# Reading a minibinder's interface with dihydropteroate synthase

The target was dihydropteroate synthase from Acidobacteriota, an enzyme of folate synthesis. Its binding site spanned helices, strands and loops, mixing hydrophobic and charged side chains.

Target sequence: MGVLNITPDSFSDGGNFLSRDHAVGHALQMLDDGADMLDIGGESTRPGAKVAQGGVPAEEELRRIMPVLEDIRRERPDALLSVDTYKAEVARTAVNAGAEIVNDVSALRWDAQMAQTAAELKCGVVLMHTRGKPEEWRSLPPSPDIIAEVKNELRQWSDDAIHAGIERQHIVVDPGFGFGKNFEGNYPLLADLHKLHELGFPLLTGTSRKSFIGRTLARNGKDAPPGERLYGTLAAVTASVLQGVHIVRVHDVKAAVDAVRIADEVLAAKNI

Starting binder, 77 residues: MSEEEFKGRPVRLEIYVGDRPFRFNVENAEQLEEIVRFFAALFNAPRYVARLDENGVLHVSLYTDEEFERLLRERRR

Modelled complex:
């Protein structure tokens, strides 16, 4: 899964013709580099994001993503597209325009209409584990047992989704690296990813360029910036795939494809 | 492959929607079913043809009901 972020930071004036062409060009390059699918988002859910203030309005989110999504669909009619949103209106509009998957960092919990909307759309859904909201993450205490907390909550939230009318076969689960887990929670979660197979859904992970990697790679008391996290990202992707993770969400597609191909050969050799 | 032989042995899985494969390693029959059902649901393609090749790769081609009916008519000729 290749990450396509369409935010003001990605576009100098949000959706002008030149910025739109650059986003579409980047998306097509990720597909050519071997991305099996693209994840398109118009709102950041990073630490310090303004989700508590209602976040980015749905109209603005749609204005950012829809021209790009429609252009990608036109240029690559068979591309597998995911929309990264927690808003039901955004999900409905994107799926009606040809997105197949809704990737919701809240596991359908932040918008009261999301679960019913996804059930009506009959789309794929990614249920991601998040502890609290982005504005709360800095104040959250460490979890005593993060893998058990993630597993138990994802079980509950997948059951809630099914009860709301989402078909079980539409669900993928994501442990949500960096989403309220602090430094101490991310590595235990990475070490024990294989335990999440007990949930009985395909597994997706997003470790790419995360701040916990930057902290581990710190030099002279300075965390590695996102652009210096590539090798640490590839190590985390490889570790995920070796634990049987099915989908990896990455920014650096060509490099991640190489790492996944090596990890897949190691997996294939384990039982010869 | 028996279920016991499958356990503890990852299977290389290639799922085809049209001509493009999606590639996985699956550890058991449950994971295989989970992934195949997910792709079948995404593409509204509930019909399938499975083939295990000489290299131990499981190929699963997904079809809509219409595509599968066409495939069956072609094989009767």
């Amino acid at each position: 899964m290749g990450v396509l972020n369409i935010t003001p930071d990605s576009f100098s004036d949000g959706g002008n013709f030149l910025s739109r062409d650059h986003a579409v060009g980047h998306a097509l390059q990720m597909l050519d580099d071997g991305a099996d699918m693209l994840d398109i988002g118009g709102e950041s859910t990073r630490p310090g994001a303004k989700v508590a203030q209602g976040g980015v309005p749905a109209e603005e989110e749609l204005r950012r993503i829809m021209p790009v999504l429609e252009d990608i669909r036109r240029e690559r009619p068979d591309a597998l597209l995911s929309v990264d949103t927690y808003k039901a209106e955004v999900a409905r509009t994107a799926v009606n325009a040809g997105a197949e998957i809704v990737n919701d960092v809240s596991a359908l919990r932040w918008d009261a209409q999301m679960a019913q909307t996804a059930a009506e759309l009959k789309c794929g859904v990614v249920l991601m584990h998040t502890r609290g909201k982005p504005e709360e993450w800095r104040s959250l205490p460490p979890s005593p047992d993060i893998i058990a907390e993630v597993k138990n909550e994802l079980r509950q939230w997948s059951d809630d989704a099914i009860h709301a009318g989402i078909e079980r076969q539409h669900i993928v689960v994501d442990p949500g690296f960096g989403f309220g887990k602090n430094f101490e929670g991310n590595y235990p979660l990475l070490a024990d990813l294989h335990k999440l197979h007990e949930l009985g859904f395909p597994l997706l992970t997003g470790t790419s360029r995360k701040s916990f990697i930057g902290r581990t790679l710190a030099r002279n008391g300075k965390d590695a910036p996102p652009g210096e996290r590539l090798y640490g990202t590839l190590a985390a992707v490889t570790a995920s795939v070796l634990q049987g993770v099915h989908i990896v969400r990455v920014h650096d597609v060509k490099a991640a494809v190489d790492a996944v191909r090596i990890a897949d050969e190691v997996l294939a050799a384990k039982n010869i | 492959m028996s279920e016991e032989e499958f356990k503890g042995r990852p299977v290389r899985l290639e799922i085809y929607v049209g001509d493009r494969p999606f590639r996985f390693n699956v550890e058991n029959a449950e994971q295989l079913e989970e992934i195949v059902r997910f792709f079948a649901a995404l593409f509204n393609a509930p019909r399938y043809v499975a083939r295990l090749d000489e290299n131990g790769v499981l190929h699963v081609s997904l079809y809509t009901d219409e595509e599968f009916e066409r495939l069956l008519r072609e094989r009767r000729r």

All structures and binding effects here were computed rather than measured, and may be mistaken. Each step edited the incumbent, the best design so far, and was compared with it.

## The binder's first helix and strands

Step 1 made F38I in the binder's first helix, where phenylalanine rested against target H170 and V172. In short, predicted binding was far worse. The complex could not be placed reliably, but isoleucine plausibly lacked the ring's reach and breadth. F38 stayed.

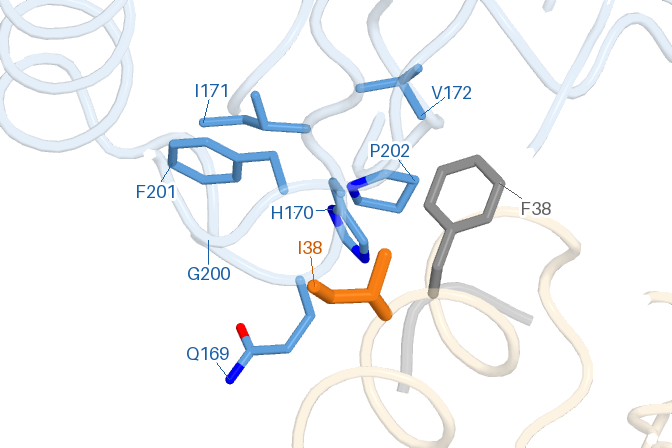
F38I near target H170, V172 and P202, with the old side chain gray, the new one orange and target residues blue. In every panel, a dashed line is a polar contact in that particular model; the text follows the consensus of the predictions, so the two can differ.

Step 2, R12V, replaced a first-strand arginine that formed a salt bridge with target E265. It was flagged as probably looser than the incumbent in the prediction, and was dropped. Valine found no lasting partner, and binder R9 left target N271. Losing the charge pair was the likely cost.

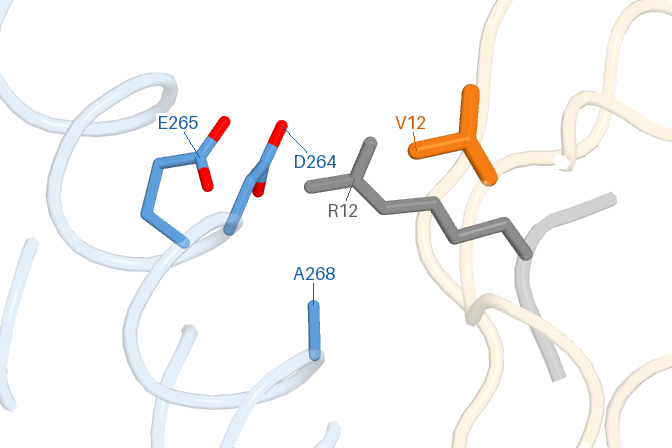
R12V beside target D264, E265 and A268.

Step 3, I35L, changed a helix residue lying against target H246. The model indicated improved binding, making this the incumbent. Leucine kept H246 and also reached target P202. The two side chains are isomers, so the benefit probably came from shape: leucine branches farther from the backbone and generally suits helices better.

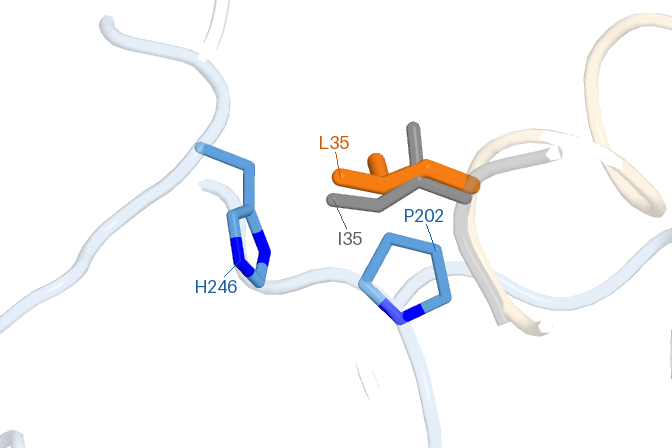
I35L beside target P202 and H246.

Step 4, F22V, removed a second-strand ring that touched target D36 and L80. The edit made predicted binding much weaker and was discarded. No dependable bound arrangement emerged; valine may have been too short to cover L80.

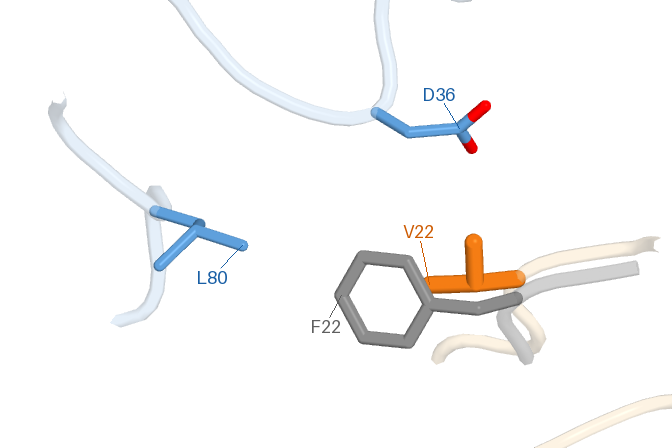
F22V beside target D36 and L80.

Step 5 made N25V on the same strand, where asparagine hydrogen-bonded to target D264 and touched L267. The expected consequence for complex formation was a gain, and the edit was carried forward. Valine nestled against target D264, L267 and A268, while binder E27 gained contact with target L267 and a salt bridge to K270. Nonpolar packing and valine's preference for strands probably outweighed the lost hydrogen bond.

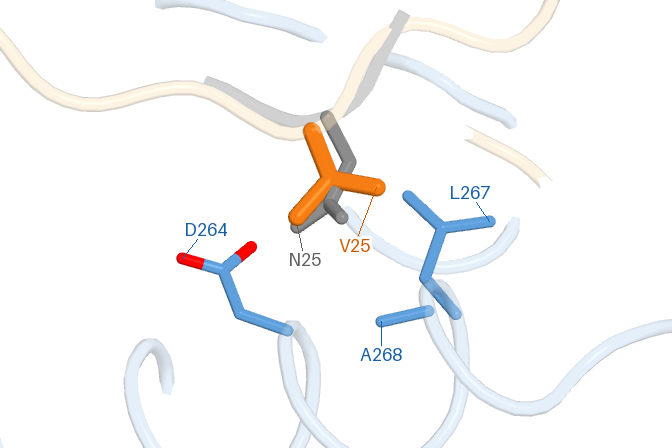
N25V beside target D264, L267 and A268.

## Along the helix and into a loop

Step 6, R37A, shortened a helix arginine that only grazed target Q169. In a word, the prediction was neutral, so the incumbent stood. Alanine brushed Q169 just as lightly, suggesting that the long side chain had contributed little.

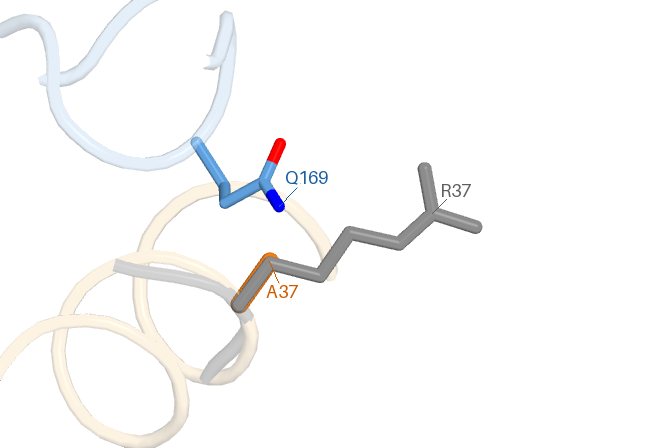
R37A beside target Q169.

Step 7 combined D19K, Q31E and E34L. Binder loop residue D19 had no regular target partner. On the helix, Q31 leaned on and hydrogen-bonded to target H246, while E34 lay across target G200, F201 and P202. The trio was flagged as probably tighter in the model and became the incumbent.

Each replacement had the same contacts as its predecessor, and binder E27 lost target L267, so the contacts did not explain the gain. Removing a charge from the largely nonpolar patch around target F201 may have helped, but no edit was tested alone.

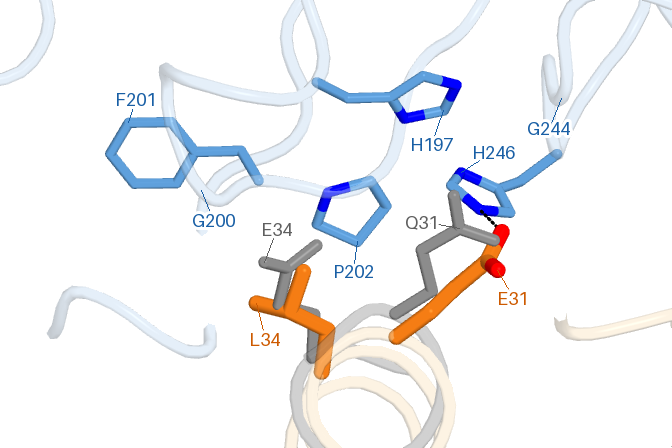
E34L and Q31E near target G200, F201, P202 and H246.

Step 8, L42Y, enlarged a helix residue seated against target L80, E100 and I101. The model indicated severely impaired binding, so leucine remained. Tyrosine touched target I101 and G124 but gave up L80 and E100. Binder E31 also lost its packing against target H246, and binder A41 its backbone hydrogen bond to target H170. The bulky ring probably shifted the helix.

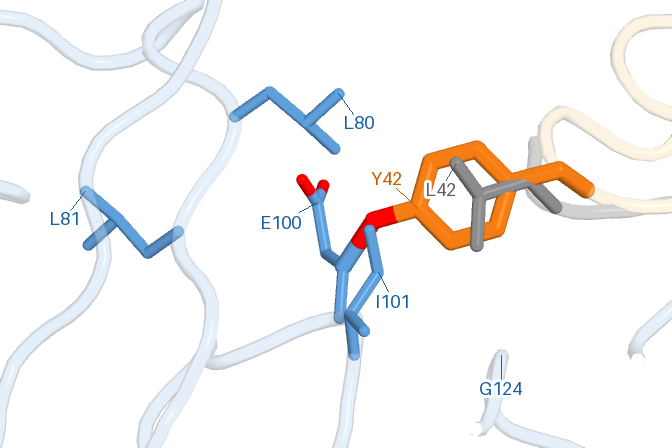
L42Y among target L80, E100, I101 and G124.

Step 9, L34N, put a polar amide where leucine covered target G200, F201 and P202. The edit left predicted binding about the same and was not kept. Asparagine traded that packing for a hydrogen bond to the G200 backbone, while binder R20 lost its bond to the backbone of target D78. The new bond may have compensated, so this position apparently did not require a hydrophobic residue.

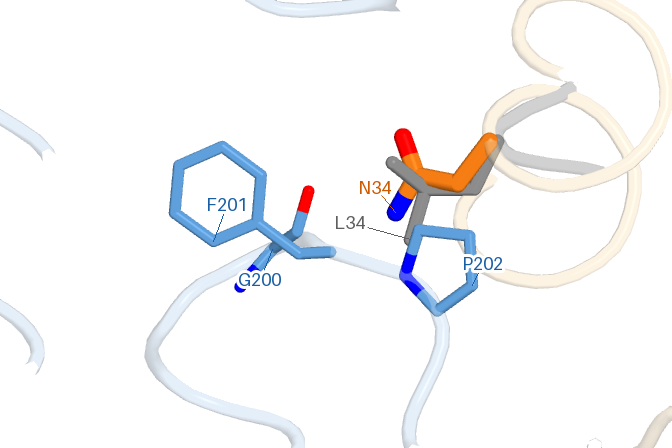
L34N beside target G200, F201 and P202.

Step 10, A41G, changed a helix alanine that touched target Q169 and made a backbone hydrogen bond to H170. The computed consequence for complex formation was essentially no difference, and A41 stayed. Glycine lost the Q169 contact but preserved the bond, suggesting that the methyl group mattered little.

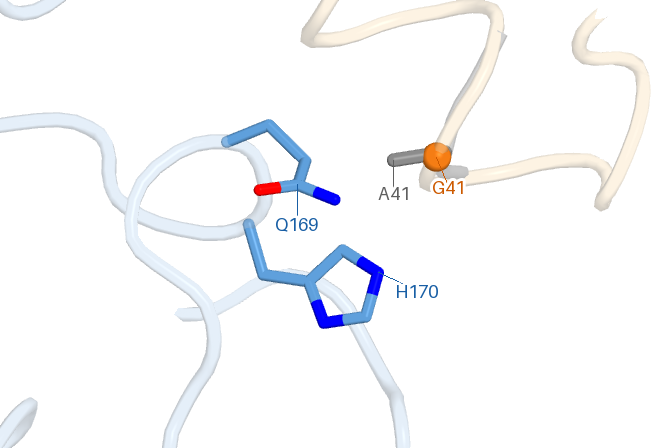
A41G beside target Q169 and H170.

Step 11 combined E31H, L34N and F38V along the helix. Binder E31 had hydrogen-bonded to target H246, L34 had covered target G200 through P202, and F38 had met target H170, V172 and P202. Put briefly, predicted binding was far worse, and the incumbent held. No trustworthy complex was available to inspect. Shrinking F38 was a reasonable suspect, given steps 1 and 9, but E31H or the combination could also have contributed.

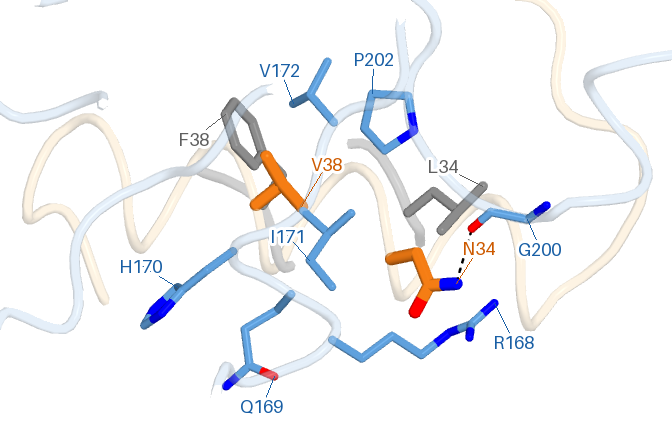
F38V and L34N near target H170, V172, G200 and P202.

## The binder's loops and second strand

Step 12 combined P10D, F24S and E27W. In the binder's loops, P10 touched target L267, K270 and I272, while E27 formed a salt bridge with target K270 and touched I272. Strand residue F24 rested on target H246. The set was flagged as probably much looser in the prediction and was set aside.

Aspartate now touched and hydrogen-bonded to target N271, serine scarcely reached H246, and tryptophan lay against target H197 and G244. Binder G8 lost its backbone bond with target I272, while binder V25 and E31 lost packing against target A268 and H246, respectively. The hold on the target's C-terminal end seemed to have unravelled, though no single edit could be blamed.

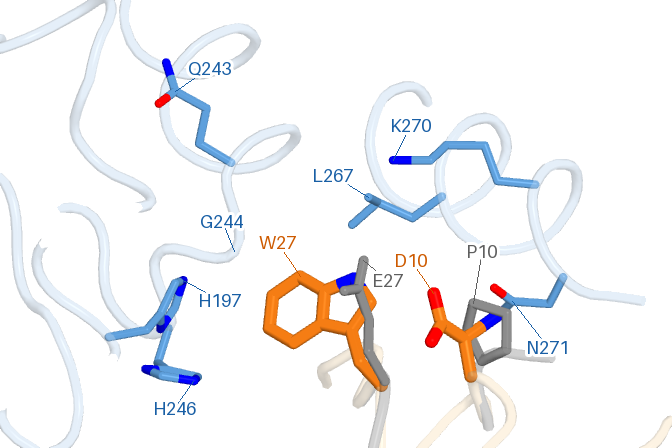
P10D and E27W near target H197, G244, L267, K270 and N271.

## Back on the helix

Step 13, L42I, rearranged the side chain facing target L80, E100 and I101. The model indicated roughly unaltered binding, and L42 stayed. Isoleucine retained L80 and I101, and binder F38 gained target I101. Hydrogen bonds from binder R20 to target D78 and from binder A41 to target H170 disappeared. Unlike tyrosine, a leucine-sized side chain apparently still fitted.

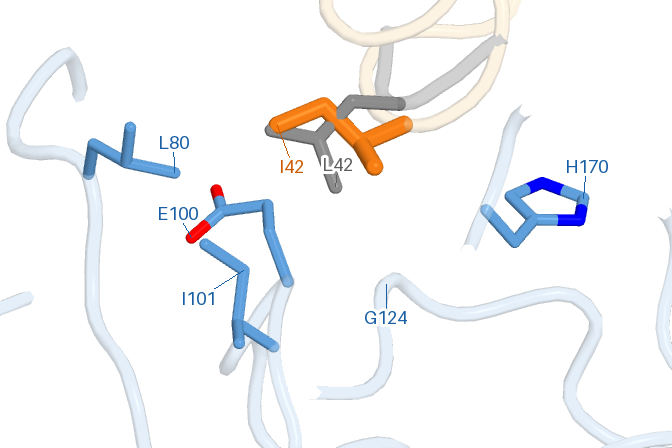
L42I among target L80, E100 and I101.

Step 14, A41H, enlarged the alanine that touched target Q169 and bonded through its backbone to H170. The edit made expected binding no different to speak of, leaving the incumbent in place. Histidine kept those contacts and added a hydrogen bond to target E167. Competition from water may have limited that bond's value.

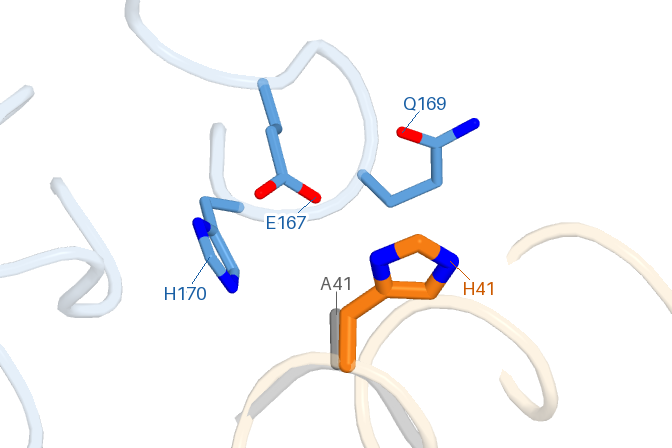
A41H beside target E167, Q169 and H170.

Step 15 combined E31D, L34A and F38E, replacing the binder's partners for target H246, for G200 through P202, and for H170, V172 and P202, respectively. The predicted consequence for complex formation was a large loss, and none was kept. The binder's placement was too uncertain to assign contacts. Putting a charge in the ring's place was plausibly costly, although the shorter side chains at 31 and 34 may have shared responsibility.

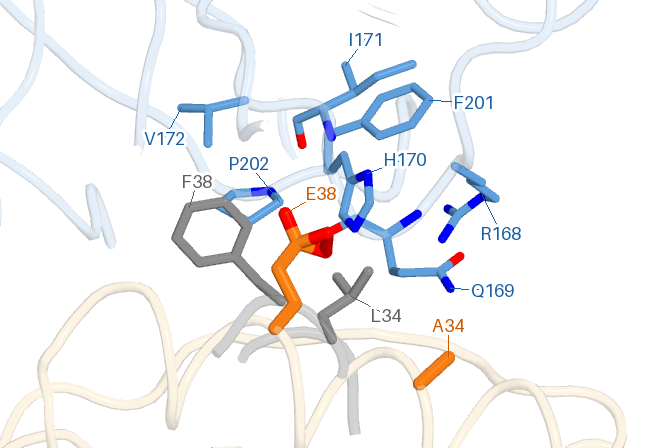
F38E and L34A near target H170, V172, F201 and P202.

## The whole interface

The best design came from step 7 and carried D19K, N25V, Q31E, E34L and I35L. Its predicted binding ranked far above the start's, and its interface was modelled with confidence.

Final sequence: MSEEEFKGRPVRLEIYVGKRPFRFVVENAEELELLVRFFAALFNAPRYVARLDENGVLHVSLYTDEEFERLLRERRR

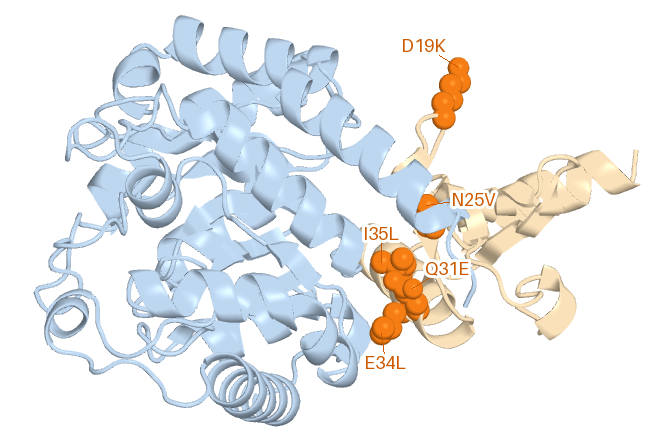
The final complex, with the target pale blue, the binder pale orange and side chains that differ from the start as orange spheres.

The predictions favored aromatic rings at binder position 22, against target L80, and position 38, against target H170, V172 and P202. Around them, they favored leucine at 35 by target P202 and H246, valine at 25 by target L267 and A268, and leucine or isoleucine at 42 by target L80 and I101. Arginine at 12 suited target E265. Binder P10, F24 and E27 appeared worth preserving, though they were tested only together. Position 34 accepted leucine or asparagine, and 37 and 41 tolerated the replacements tried. The changes to avoid, by these predictions, were shrinking the rings at 22 and 38, removing the salt bridge at 12, and crowding position 42 with tyrosine.